Side-chain swaps in a minibinder against D,D-heptose 1,7-bisphosphate phosphatase

The target was D,D-heptose 1,7-bisphosphate phosphatase from Candidatus Sysuiplasma superficiale.

Target sequence: MAGRYNRSTERSGGRRRSAGPNGRIAAFIDRDNTIIEDCPYCKSRDQVRLLKGAAAGIRKLNLNGILAIVLTNQSGIGRGYFTLEQMQEVNDEMRRQLGLEGAAIDAIYFCPHRPEDMCSCRKPATGLIETARRDFNTTDEFVIGDREEIDGEMARRASLKYGIVGSKTLLDIVDEMLVLYRKDR

Starting binder sequence: SEKLEQFIFQAQAFFKELKEFRRALRKLRDALGDSEKAVKAAAKVKGSLESVREDYRNLRKAYRDFLEQ

Backbone model:
Amino acid sequence: MAGRYNRSTERSGGRRRSAGPNGRIAAFIDRDNTIIEDCPYCKSRDQVRLLKGAAAGIRKLNLNGILAIVLTNQSGIGRGYFTLEQMQEVNDEMRRQLGLEGAAIDAIYFCPHRPEDMCSCRKPATGLIETARRDFNTTDEFVIGDREEIDGEMARRASLKYGIVGSKTLLDIVDEMLVLYRKDR
Amino acid sequence: SEKLEQFIFQAQAFFKELKEFRRALRKLRDALGDSEKAVKAAAKVKGSLESVREDYRNLRKAYRDFLEQ
Repeated sequence: MAGRYNRSTERSGGRRRSAGPNGRIAAFIDRDNTIIEDCPYCKSRDQVRLLKGAAAGIRKLNLNGILAIVLTNQSGIGRGYFTLEQMQEVNDEMRRQLGLEGAAIDAIYFCPHRPEDMCSCRKPATGLIETARRDFNTTDEFVIGDREEIDGEMARRASLKYGIVGSKTLLDIVDEMLVLYRKDR
Repeated sequence: SEKLEQFIFQAQAFFKELKEFRRALRKLRDALGDSEKAVKAAAKVKGSLESVREDYRNLRKAYRDFLEQ
């Protein structure tokens, strides 16, 4: 059962704001090798390092009223390599470092499963997107990740635009997406 | 060193996933003759192979990082 939900309750004490009839735009962003340096089975604050352009890209999403929502596969939980609490410590440190640069994540959703568990939430499956859509009542979204066969495939299954980091930073992808939205208006 | 410890950890994870893959193959073999069980077991083998591939990627990276430090 744990594998079908993977959302953060970061808004302690408050309720999630409902969007109006038109909803909101969201960026669905991978964590590992997209926001923070690749850290296989990362379980400690000391292992967290932001990638160049990650904070600037997320800050630009914030300034443009675009939700910054993390969707991450965390199979280390299902494999027993680290606990939910250890994953949360990594996420908290990522948020702390982003915050020092004026950037904020609106929510974090994760899949704790191994590939062989055949769940509906492990990317490239779209279950994390579906959960975030319900929670935020989004009406338009795009995907940013580092792996074409995972993040790109998830985006294609959901009929979403996407960008892949590598030679381009997260900021570069955000800038490209903002151009597309201006042209569509 | 931190890079050596990470390499050793990734090697251990890789061998653990190889053991799980072998177990998945045995379950597929044992499910031959029951089409519903065989389909489920084959999907498990496919998922386990993905886990082995990911851990091999991680192991190669950890080894490279260790050598280049």

All structures and outcomes described here were computed by a predictive model, and no binding was measured.

Trial 1 swapped K to Y at position 40, in the binder's second helix, and predicted affinity rose. K40 had made no lasting contact with the target, whereas Y40 packed against M118 in a target loop. An aromatic ring suits a methionine side chain, which probably explains the gain, even though binder K44 now lay near the like-charged target R114. This design became the running best.

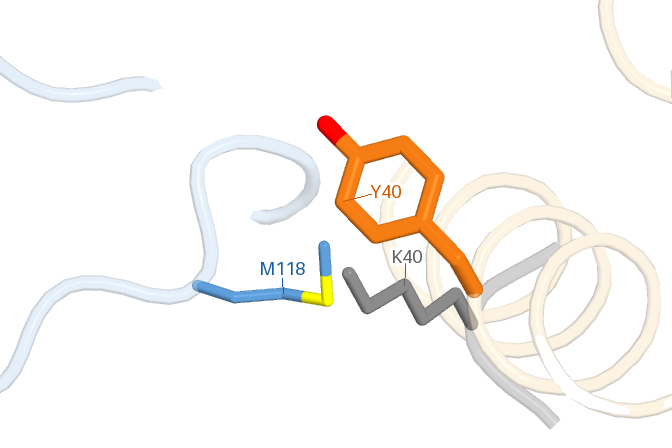
K to Y at position 40 beside target M118, with the old side chain gray, the new one orange and target residues blue. Here and below, any dashes link polar atoms that lie close in one sampled model; the text counts only contacts that most of the models share.

Trial 2 combined E to Y at position 54, R to E at position 57 and N to L at position 58, all in the second helix. The variant was predicted to bind far worse and was dropped. In the running best, E54 grazed target R79 and R122, R57 lay near target R147, and N58 packed against target P40. The variant could not be placed reliably, so its contacts and each swap's share of the loss were unknown.

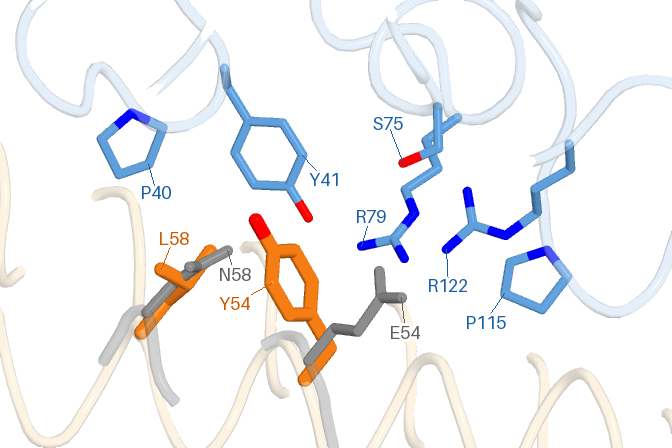
E to Y at position 54 and N to L at position 58, with target P40, Y41, R79 and R122.

Trial 3 introduced A to I at position 13, E to I at position 50 and E to R at position 54. Predicted affinity fell sharply, and the swaps were discarded. A13, in the first helix, had packed against target Y81, and E50 had formed a salt bridge with target R122. Crowding at Y81, or repulsion between R54 and the target's arginines, may have contributed, but no dependable binding geometry emerged.

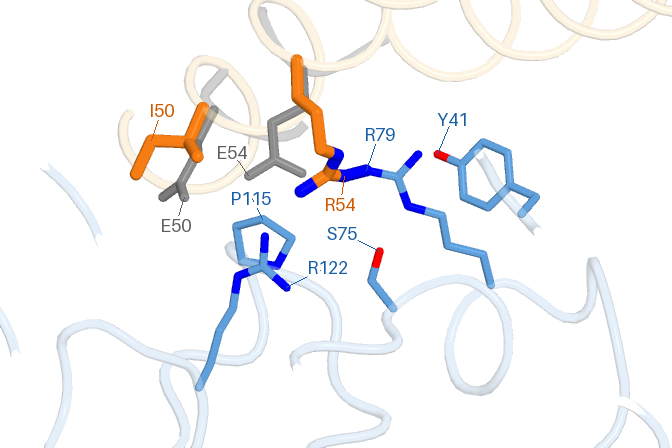
E to R at position 54 and E to I at position 50, with target R79, P115 and R122.

Trial 4, L to F at position 49 in the second helix, was predicted to destabilize the complex and was not kept. Neither side chain touched the target consistently, so the contacts did not explain the loss.

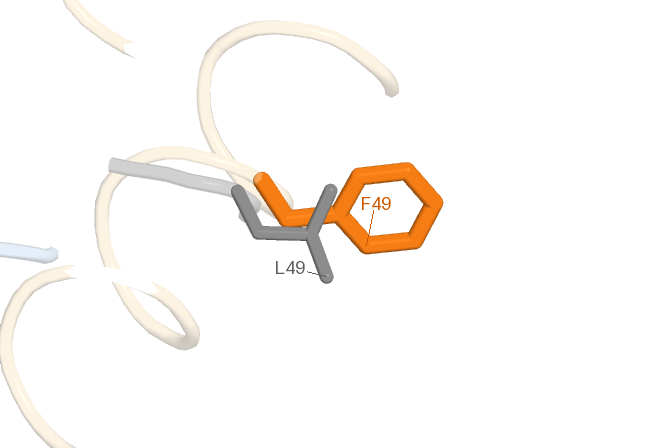
L to F at position 49, with no target residue close enough to draw.

Trial 5 made the swap E to I at position 50 alone, and predicted affinity fell. Both side chains packed against target P115, but isoleucine could not keep the salt bridge to target R122, a plausible cost in this design. The running best was unchanged.

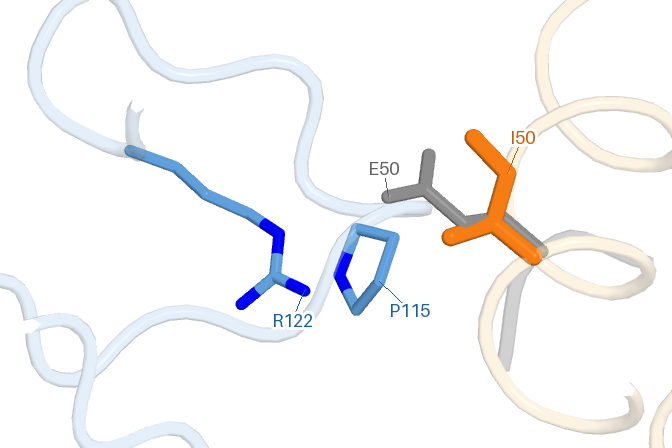
E to I at position 50, with target P115 and R122.

Trial 6 changed F to L at position 7, Q to H at position 10 and E to D at position 20, all in the first helix. The design was predicted to bind better and became the running best. Q10 had packed against target Y41, and H10 reached target P40 as well, while positions 7 and 20 had no steady contact before or after. Binder K16 lost its hydrogen bond to the target R79 backbone and its packing against target Y81, and binder K44 was no longer close to target R114. A flat histidine ring could suit the proline and tyrosine surface, but no swap was isolated.

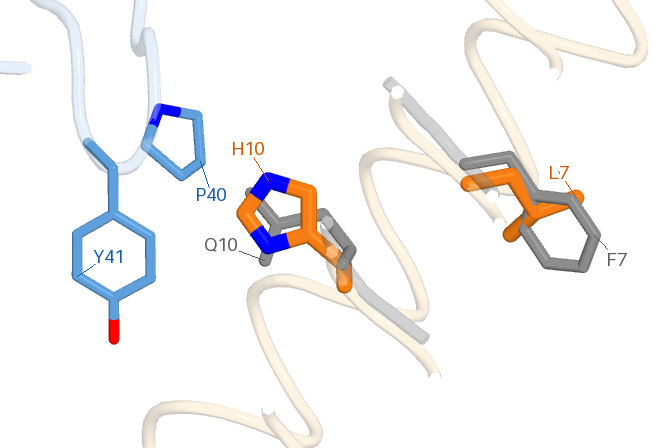
Q to H at position 10 and F to L at position 7, with target P40 and Y41.

Trial 7 repeated E to I at position 50 on the new running best, and predicted affinity rose. As before, I50 packed against target P115 and gave up the salt bridge to target R122, while binder K44 returned to the vicinity of target R114. Isoleucine is a reasonable nonpolar partner for proline, but the contacts did not explain the reversal from trial 5. The effect apparently depended on the first-helix swaps made in between. I50 was carried forward.

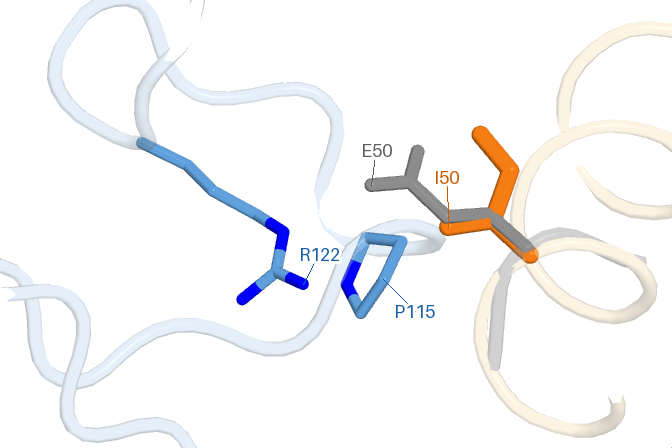
E to I at position 50 in trial 7, with target P115 and R122.

In trial 8, K to N at position 44 in the second helix was predicted to destabilize the complex. K44 had hydrogen-bonded to the backbone of target E116 and packed against target M118, whereas the shorter asparagine only brushed them. Lysine's reach seemed to outweigh any repulsion from target R114, and K44 stayed.

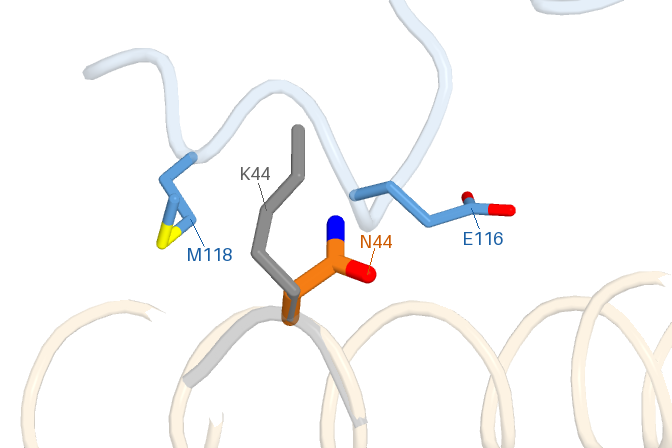
K to N at position 44, with target E116 and M118.

Trial 9 brought together E to D at position 17, K to S at position 44 and K to L at position 61. The variant was predicted to bind worse and was set aside. In the first helix, D17 kept the salt bridge to target R79 and avoided the like-charged target E116, although binder D20 now approached that residue. S44 lost the lysine's contacts, and binder A43 came off target M118. K61 had hydrogen-bonded to the target D38 backbone and packed against target D38 and P40, whereas L61 only grazed D38. Either lysine swap could have contributed.

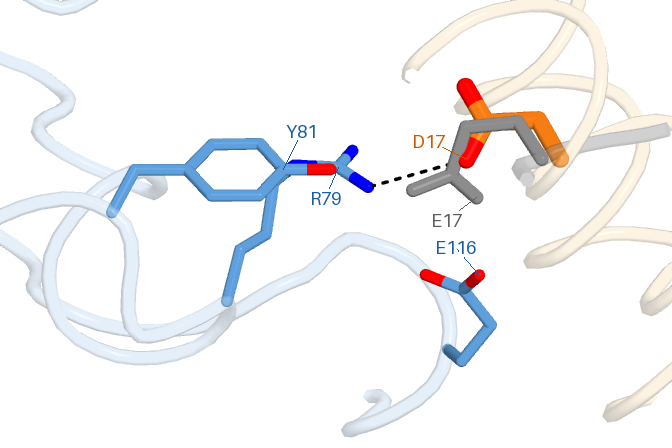
E to D at position 17, with target R79, Y81 and E116.

Trial 10, R to K at position 53 in the second helix, left predicted affinity about the same. The charge was conserved and neither residue engaged the target steadily. The running best kept R53.

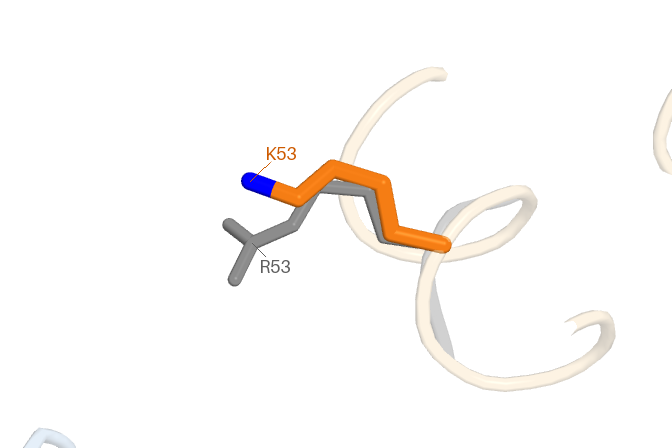
R to K at position 53, with no target residue within drawing range.

Trial 11 tested K to L at position 61 alone, and predicted affinity fell steeply. Late in the second helix, leucine again lost the backbone hydrogen bond and the packing at target D38 and P40, while binder K44 gained packing against target E116. This acidic loop probably favors a long, positive hydrogen-bond donor. The contacts did not show why the loss exceeded that of trial 9, which included the same swap. K61 was retained.

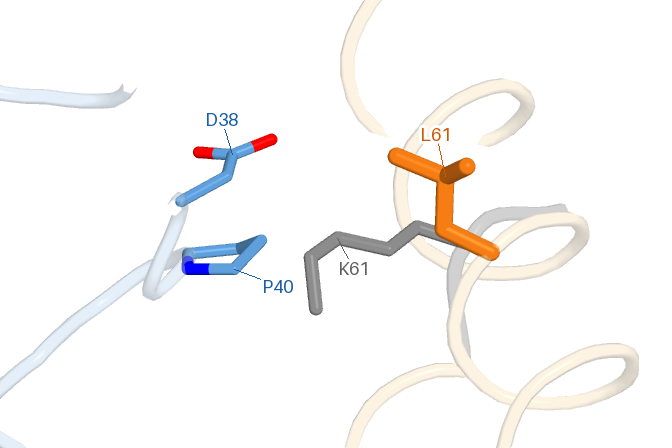
K to L at position 61, with target D38 and P40.

Trial 12 made three second-helix swaps, S to G at position 48, S to F at position 51 and E to Q at position 54. The variant was predicted to bind much worse and was dropped. S48 had only skimmed target E116, but S51 had hydrogen-bonded to target R79 and E116, and E54 had formed a salt bridge with target R147. Phenylalanine is bulky for such a polar site, glutamine lacks the charge, and glycine can loosen a helix. With no reliable model of the complex, these remained possibilities.

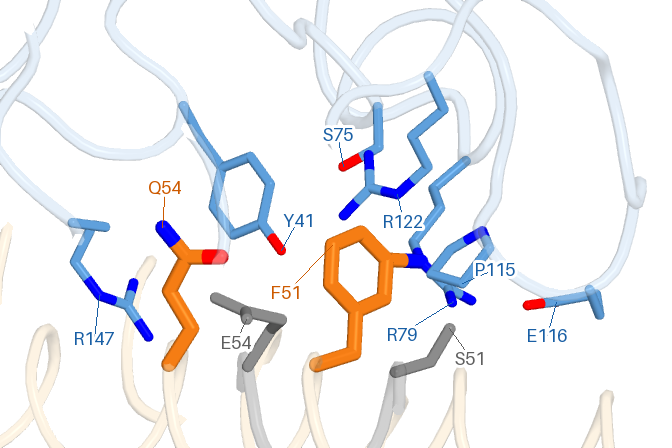
S to F at position 51 and E to Q at position 54, with target R79, E116, R122 and R147.

With E to A at position 17 in trial 13, predicted affinity was essentially unchanged. Alanine removed both the salt bridge to target R79 and the like-charge pairing with target E116, which binder D20 approached instead. The attraction and repulsion at position 17 may have roughly cancelled. E17 stayed.

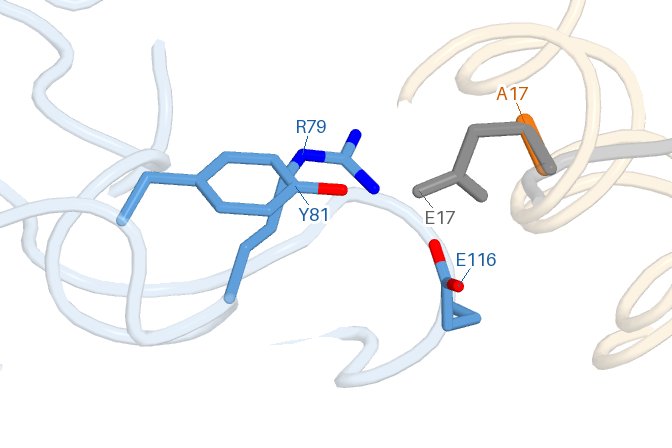
E to A at position 17, with target R79, Y81 and E116.

Trial 14 joined E to A at position 17, K to N at position 44 and D to S at position 55. The set was predicted to destabilize the complex severely and was discarded. D55, in the second helix, had hydrogen-bonded to and packed against target Y41, and the variant's own placement was uncertain. Since A17 alone had been neutral and N44 alone less damaging, suspicion fell on S55, although the combination could have been responsible.

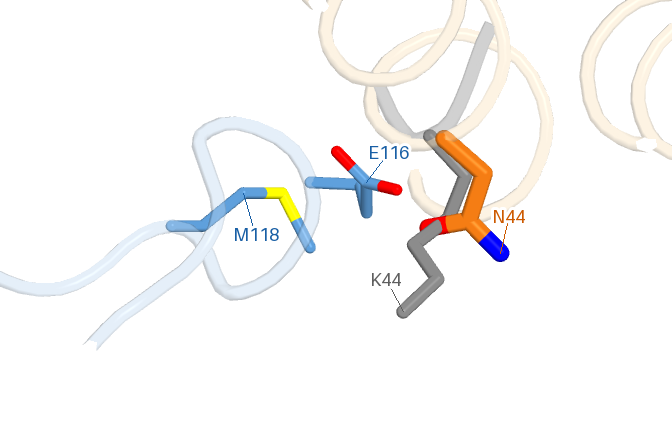
K to N at position 44 beside target E116 and M118, with the variant laid onto the earlier design's pose.

Trial 15, Y to F at position 40, was predicted to bind about as well as the running best. F40 still packed against target M118, suggesting that the ring mattered more than the hydroxyl. Binder K44 was no longer near target R114, with no evident benefit. Y40 was kept.

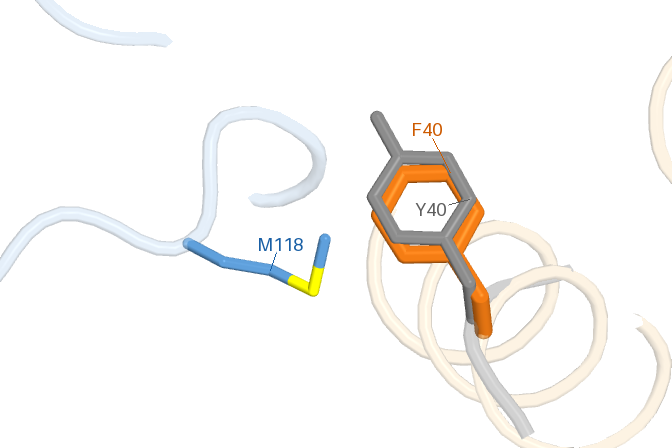
Y to F at position 40, with target M118.

In trial 16, A to S at position 13 made little difference to predicted affinity. Serine kept the packing against target Y81 and added a hydrogen bond to it. Binder D55 lost its packing against target Y41, perhaps offsetting that gain, and binder K44 left target R114. A13 was retained.

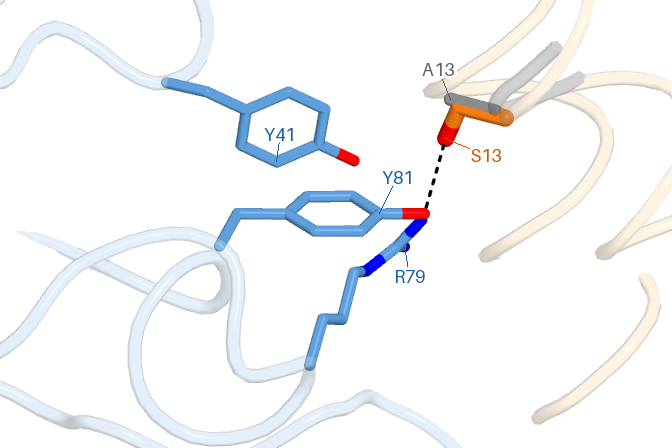
A to S at position 13, with target Y41, R79 and Y81.

The best design overall came from trial 7 and carried L7, H10, D20, Y40 and I50. It was predicted to bind far better than the starting design, with a confidently modelled interface.

Final binder sequence: SEKLEQLIFHAQAFFKELKDFRRALRKLRDALGDSEKAVYAAAKVKGSLISVREDYRNLRKAYRDFLEQ

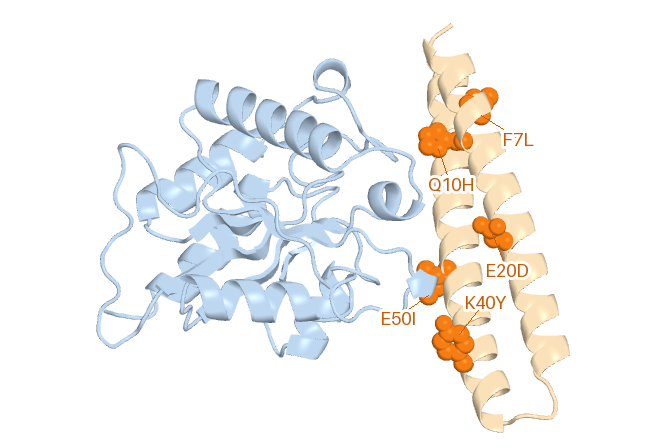
The final complex, with the target pale blue, the binder pale orange and side chains that differ from the start as orange spheres.

For this target, the predictions favor an aromatic ring at binder position 40 against target M118, and lysines at positions 44 and 61 that reach the backbone of target E116 and D38. On the binder's first helix, F9, H10 and a small residue at position 13 covered target P40, Y41 and Y81. I50 against target P115 was favored only once L7, H10 and D20 were present. The predictions also support keeping binder S51 between target R79 and E116, E54 by target R147, D55 on target Y41, R57 by target D146 and N58 on target P40, although these were changed only in groups. Positions 17 and 53 tolerated the single swaps tried. The predictions disfavor shorter residues at position 44, leucine at 61, phenylalanine at 49 and several simultaneous swaps that disturb the polar contacts of the second helix.